A binder for this site on ubiquitin-related modifier 1 from Vittaforma corneae had to cover nonpolar side chains, presented by strands and a short helix, while accommodating the acidic residues beside them. Nonpolar groups benefit from being shielded from water, whereas carboxylates are costly to bury without a polar partner.

Target sequence: MKITFSGADDAFLNSNQIEIEPETVDRECLGTVDRVISYIYRTEPRAHRSFFRPDATLAHGTICLIDEQDIEMKEDKEVGVGVDSHIVLVSTLHGG

Starting design, a helical minibinder of 94 residues: GSGSASSLSEEEATAELRRFIREARELIRELRRRPELRDLRKRYERIVNRFEEDFEAFERNPSLAEALLLILERNGSYVNEIRERIFEELERLQ

A model of the two together, with the target as the first chain:
């Protein structure tokens, strides 16, 4: 599973992408976007300022893509993900 | 467009996106008179609301304009897909 952080601050200049190993995806039960977002909040403190609210939910103006599609366009409440999924978080509320 | 070269500008893309949103909002208004299409109208309105939010993010974030335009293009295709379902249902009800 690949996670890309876009539109963020200098904390991501050298590394804007993480890869979650299949064993970790299984152990952490990362089969839904909500579980992945909670995992990122817990394991990636550098993402808090640009992408998250203090309650561990995505900040207003954060766009979450799953395989290049905005999750908010989907009809289903449950969005499935897997070991081969690519998740992109785009911060749109930095500075301005 | 420009008078010297045949190319789309960000200004032309912005104008097209505004027109797209306006036309979507007009259809939503018309659908409020159709209680038999309430669920489809609510779904369309939700995705148009999200599309407009993403367009506003595009307007606010020049440094992200290229990435946000790609997002808007993909989302616009889905908005059109739901619009086609609406027109199919409207045709069936006539």

All structures and changes in binding described here came from computation, with nothing measured.

At the start, binder R43 and R50 on helix 2 formed salt bridges with target E75 and D70, respectively, and binder R74 on helix 3 formed one with target E68. Binder I47, R50, N75 and Y78 surrounded target M73, and binder I71 rested on target L65. Binder A57 and the loop residue N61 met target T92. Each variant was built on the best design so far and compared with it, and every replacement refers to the binder.

L64G made the design far less likely to bind, by the model. Binder L64, in the loop between helices 2 and 3, had only grazed target G7, S91, T92 and H94, yet the variant could not be placed reliably on the target. Glycine removes the side chain and frees the backbone, so the leucine may have helped shape the loop.

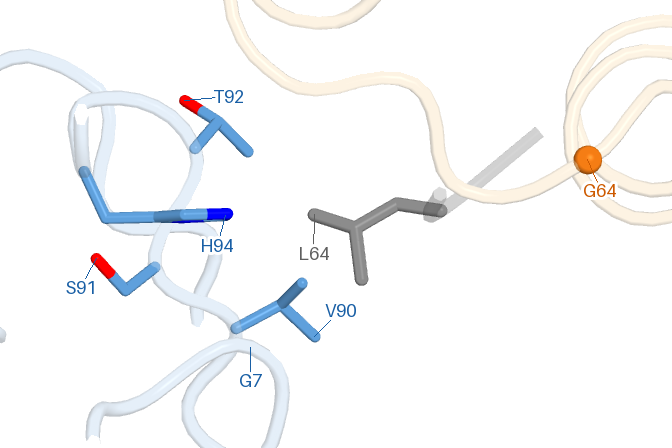
L64G is laid onto the earlier design's pose, with the old side chain in gray, the new residue in orange and target G7, V90, S91, T92 and H94 in blue. Only one of the repeated predictions is pictured each time, with dashes for its possible hydrogen bonds; a bond that most other predictions lack is treated as absent in the text.

With R50K/D54V/R74K, computed binding went down sharply. Binder R50 and R74 had paired with target D70 and E68, while binder D54 on helix 2 had sat near the like charge of target D70. No dependable complex emerged. Lysine keeps the positive charge but lacks arginine's broad hydrogen-bonding group, which may have mattered, although no single replacement could be blamed.

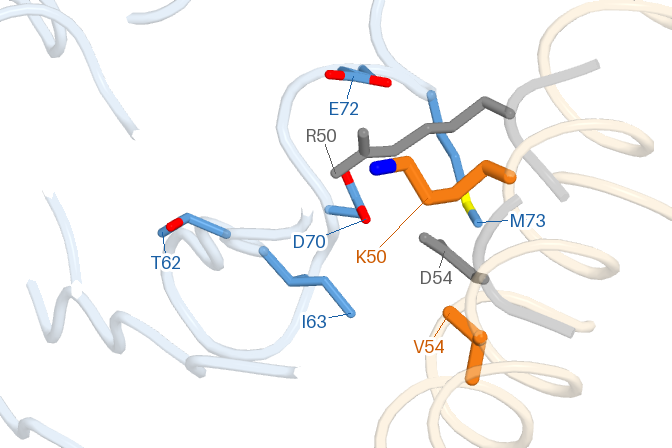
R50K and D54V are shown with target T62, I63, D70, E72 and M73.

R43N left predicted affinity about the same. The salt bridge from helix 2 to target E75 became a hydrogen bond, and the asparagine still lay against the glutamate. A neutral polar partner apparently sufficed in this setting. The replacement was not carried forward.

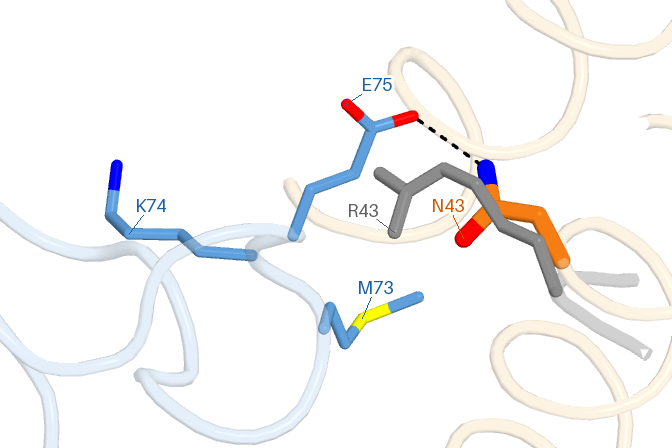
R43N appears beside target M73, K74 and E75.

L68N was computed to be strongly unfavorable. The leucine on helix 3 had made only light contact with target I63 and T92, and the variant's position on the target was uncertain. Asparagine is polar and a poor helix former, so it may have disturbed the helix or its packing within the binder.

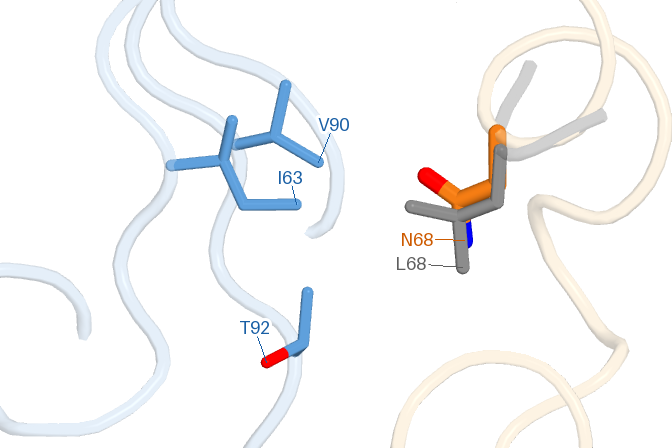
L68N is overlaid on the earlier design's pose near target I63, V90 and T92.

The modelled interaction became much weaker with R46W/L64Y/N75Y. Binder R46 on helix 2 had hydrogen-bonded to the backbone of target E72 and K74, binder L64 had skimmed the surface near target G7, and binder N75 had touched target M73. No trustworthy arrangement was found for the variant. The aromatic rings may have fitted poorly, but their separate effects were unresolved, and the starting design remained the best so far.

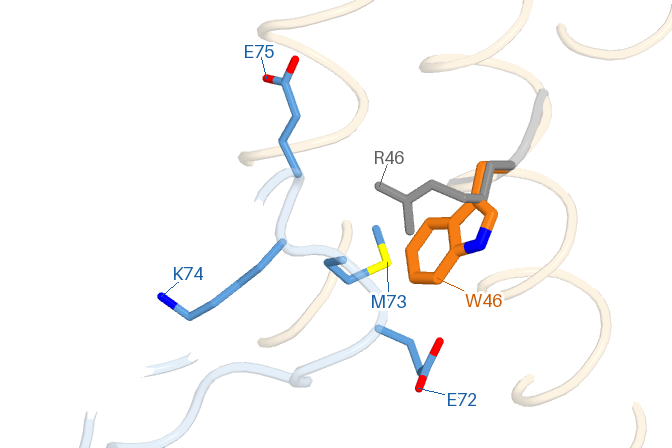
R46W is superimposed on the earlier design's pose beside target E72, M73, K74 and E75.

For T14A/R74N/Y78V, predicted affinity was higher. On helix 3, binder N74 hydrogen-bonded to target E68 in place of the arginine's salt bridge, and binder V78 kept the contact with target M73 using a much smaller side chain. Binder position 14, on helix 1, had no consistent target contact before or after. Compact residues may have let helix 3 sit more comfortably, but the gain could be assigned only to the set. All three were carried forward.

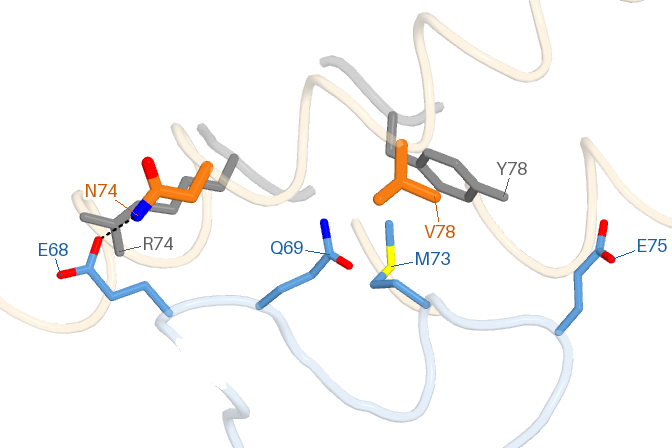
Y78V and R74N are shown with target E68, Q69, M73 and E75.

A67I made the modelled interaction stronger. The alanine on helix 3 had made no lasting contact, whereas isoleucine reached V90 on a target strand. Binder I71 also gained contact with target I63, though binder N74 lost its hydrogen bond to the side chain of target E68. Wider nonpolar coverage of the strands plausibly outweighed that loss, and this became the best design so far.

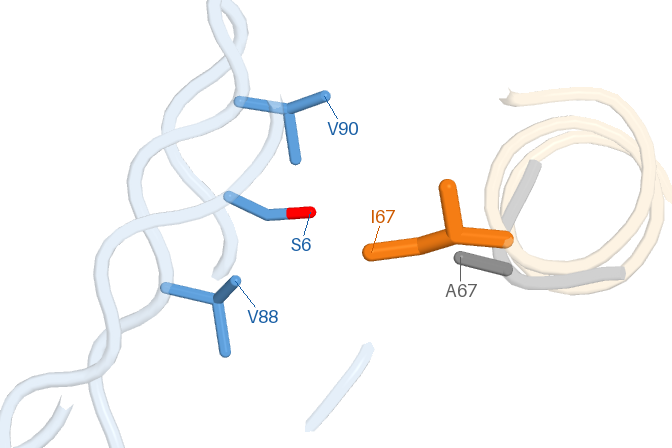
A67I is seen with target S6, V88 and V90.

Computed binding fell steeply with A57M. The alanine on helix 2 had rested on target T92, and methionine extended to target G61 and I63 as well. However, binder N61 lost its hydrogen bond to the backbone of target T92, and binder I67 came away from target V90. The longer side chain seemed to gain its contacts at the expense of more useful ones in this background.

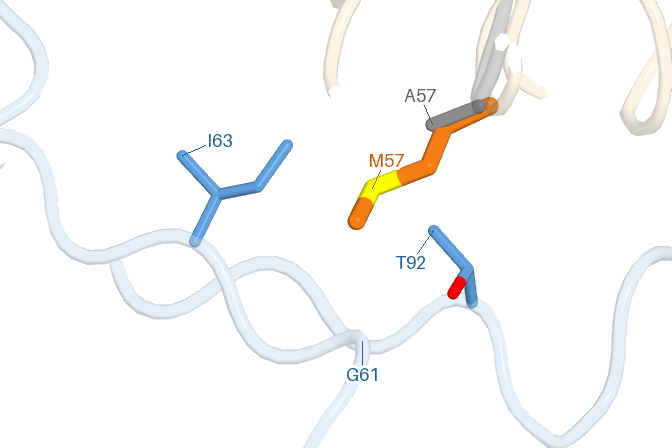
A57M is shown near target G61, I63 and T92.

D54V on its own was computed to be strongly favorable. It removed a negative charge on helix 2 from the vicinity of target D70, and the valine settled against target I63. Binder N75 also gained a hydrogen bond to target D70. Relief of repulsion together with added nonpolar contact was the likely explanation, and V54 was kept. The same replacement had been part of the unfavorable R50K/D54V/R74K, suggesting that the lysines or the earlier background had masked its value.

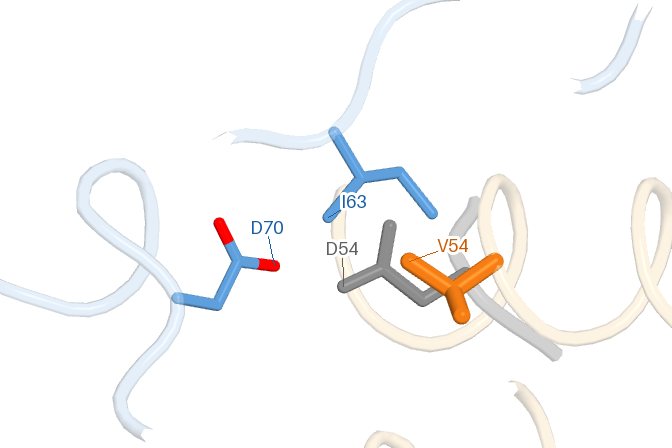
D54V appears with target I63 and D70.

L70A lowered predicted affinity. Neither residue at this helix 3 position engaged the target consistently, but contacts shifted elsewhere. Among the changes, binder N75 lost its hydrogen bond to target D70, binder V78 left target M73 as binder F51 met it, and binder N74 switched from the backbone to the side chain of target E68. The leucine may have helped position the helix indirectly.

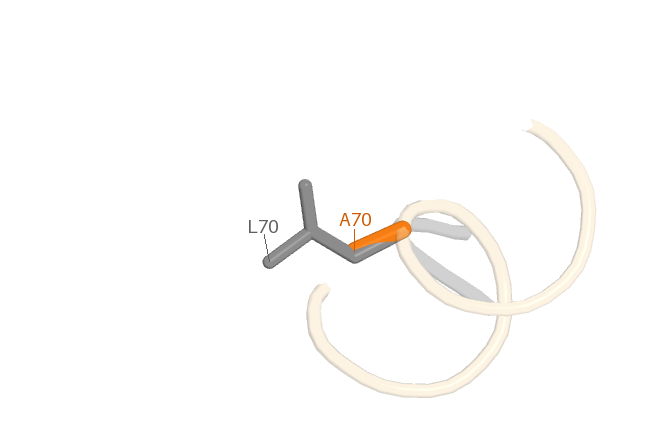
L70A is shown with no target residue close enough to be drawn.

A57M, tried again with binder V54 in place, left computed binding essentially unchanged. Methionine touched target I63 as well as T92, and this time no contacts were lost elsewhere. Its cost thus appeared to depend on the surrounding interface. It offered no advantage in either background, so alanine stayed.

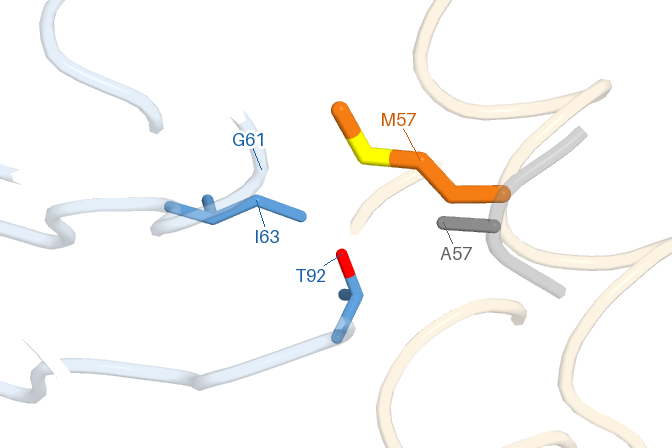
A57M is drawn alongside target G61, I63 and T92.

By the model, I67V was much less likely to bind. Shorter by one carbon, valine only brushed target S6 and V90, where isoleucine had sat firmly against V90. Binder V78 lost target M73, binder N74 lost its bond to the backbone of target E68, and binder N75 moved from the side chain to the backbone of target D70. New contacts from binder R46 and F51 did not compensate. Reaching the strand seemed important for seating helix 3.

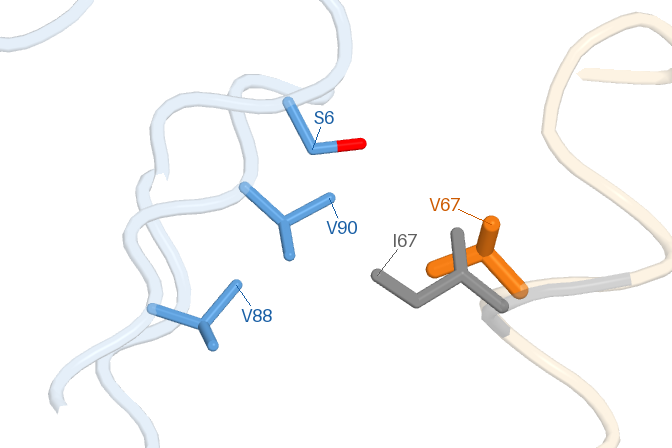
I67V is shown facing target S6, V88 and V90.

R43Y/I47L/R60Q, all on helix 2, gave far lower predicted affinity. Binder Y43 stayed against target E75 without the salt bridge, and binder L47 still met target M73. Binder R60 had only grazed target T92, whereas Q60 lay against target H94 and made a backbone hydrogen bond with it. Meanwhile, binder N61 lost its hold on target T92. The changes at either end of the interface could have contributed, and none was isolated.

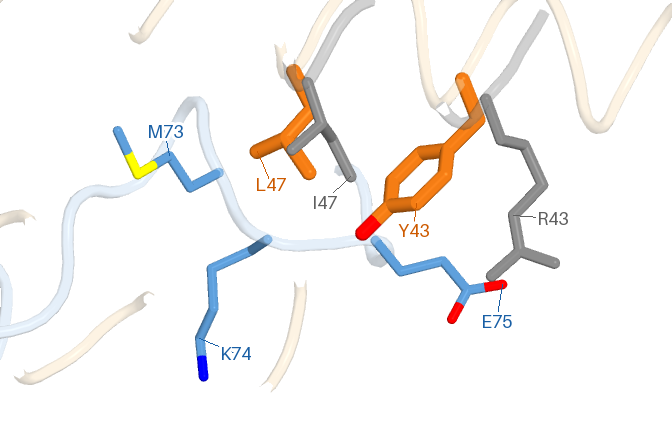
R43Y and I47L are shown with target M73, K74 and E75.

I67L greatly weakened the modelled interaction. Leucine still contacted target V90, so that contact alone did not explain the result. Binder N61 no longer rested on target T92, binder F51 met target M73 as binder V78 left it, and binder N75 traded the side chain of target D70 for its backbone. Taken with alanine and valine, this suggested that the position needed both the length of isoleucine and its branching near the backbone.

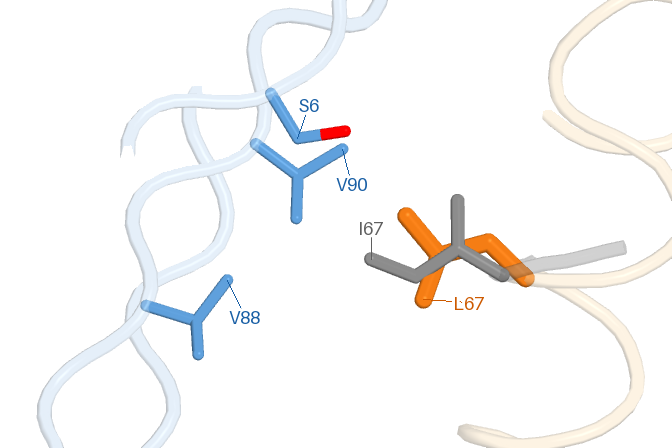
I67L appears near target S6, V88 and V90.

L64T was computed to be highly unfavorable. In the best design so far, this loop leucine lay against target G7, and with threonine the binding mode could not be established. Glycine leaves the target backbone exposed for a nonpolar side chain to cover, and threonine was perhaps too short and polar to do so or to support the loop. That reading also fitted L64G.

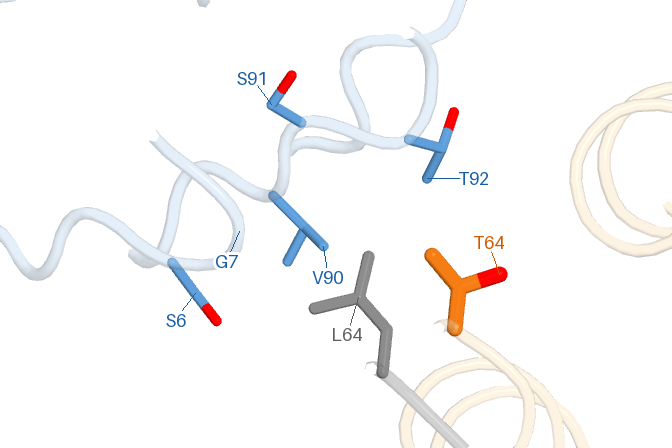
L64T is laid onto the earlier design's pose near target S6, G7, V90, S91 and T92.

With R43K, computed binding dropped a long way. Lysine made no persistent target contact, so the salt bridge to target E75 disappeared. Binder V54 also left target I63 and binder N61 left target T92, despite new contacts from binder F51, R60 and L64. Since asparagine had been tolerated in the starting design, keeping a polar contact with target E75 may have mattered more than carrying a positive charge.

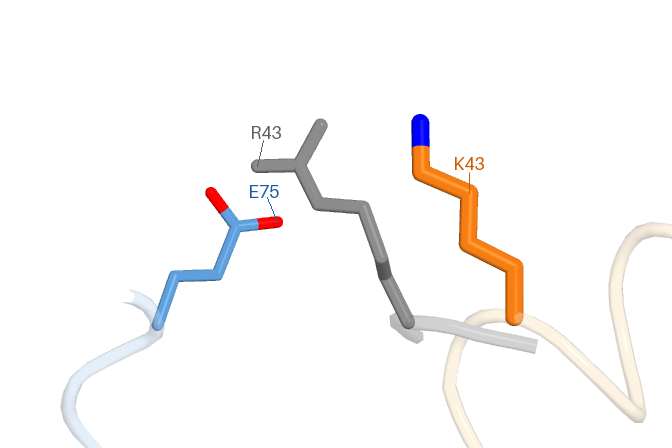
R43K is shown with target E75.

N61T was about as likely to bind as the best design so far, by the model. The loop asparagine had rested on target T92 and hydrogen-bonded to its backbone, while threonine made only glancing contact with target T92 and G95. Those asparagine contacts therefore seemed dispensable, and their loss in earlier variants may have been a sign of a shifted interface more than a cause of lower predicted affinity. The replacement was not kept.

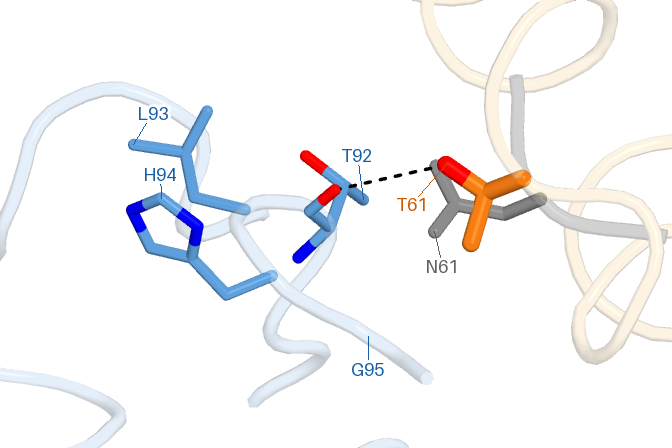
N61T is seen beside target T92, L93, H94 and G95.

For V78T, predicted affinity was far lower. The valine on helix 3 had rested against target M73, which threonine hardly reached. Binder N75 lost its hydrogen bond to target D70 and binder N61 no longer lay against target T92, while binder F51 met target M73 and binder N74 gained a hydrogen bond to the side chain of target E68. Threonine has nearly the shape of valine but carries a hydroxyl in place of a methyl, so the methionine probably needed more nonpolar surface than it offered. Valine stayed.

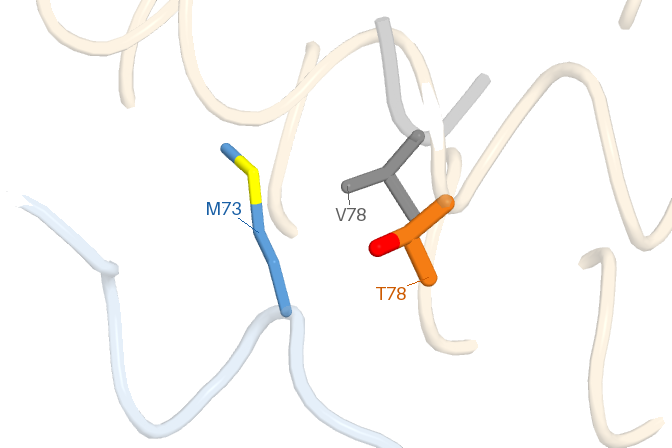
V78T is shown with target M73.

The best design overall carried T14A/D54V/A67I/R74N/Y78V. Its predicted affinity was far higher than that of the starting design, and its interface was modelled with confidence.

Final sequence: GSGSASSLSEEEAAAELRRFIREARELIRELRRRPELRDLRKRYERIVNRFEEVFEAFERNPSLAEILLLILENNGSVVNEIRERIFEELERLQ

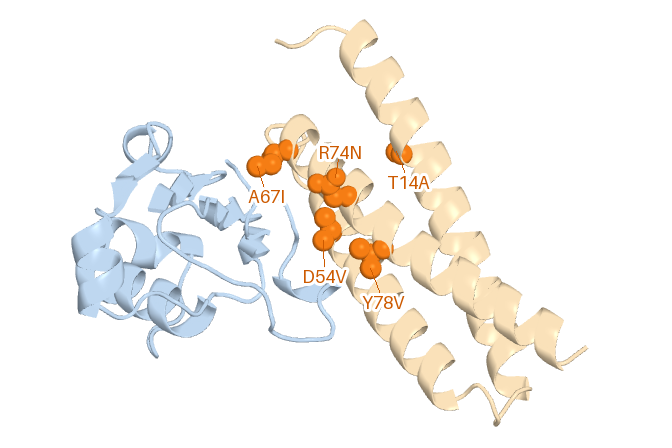
The whole final complex is shown with the target in pale blue, the binder in pale orange and the side chains that differ from the start as orange spheres.

For this target, the predictions favored closely fitted nonpolar side chains over the strands: binder V54 on target I63, binder I67 on target V90, and binder I71 on target I63 and L65. Shape mattered at binder position 67, where isoleucine outperformed alanine, valine and leucine. Binder L64 covered target G7, and a small alanine at binder position 57 was enough against target T92. Around target M73, the favored design placed binder I47, R50, N75 and a nonpolar V78.

Along the acidic edge, the predictions favored well-placed hydrogen-bond donors: binder R43 for target E75, binder R50 and N75 for target D70, and binder N74 for the backbone of target E68. They argued against an acidic residue near target D70, against treating lysine as interchangeable with arginine, against a small polar residue at binder position 78, and against smaller or polar substitutes for binder L64, L68 and L70, even where those leucines made little direct contact with the target.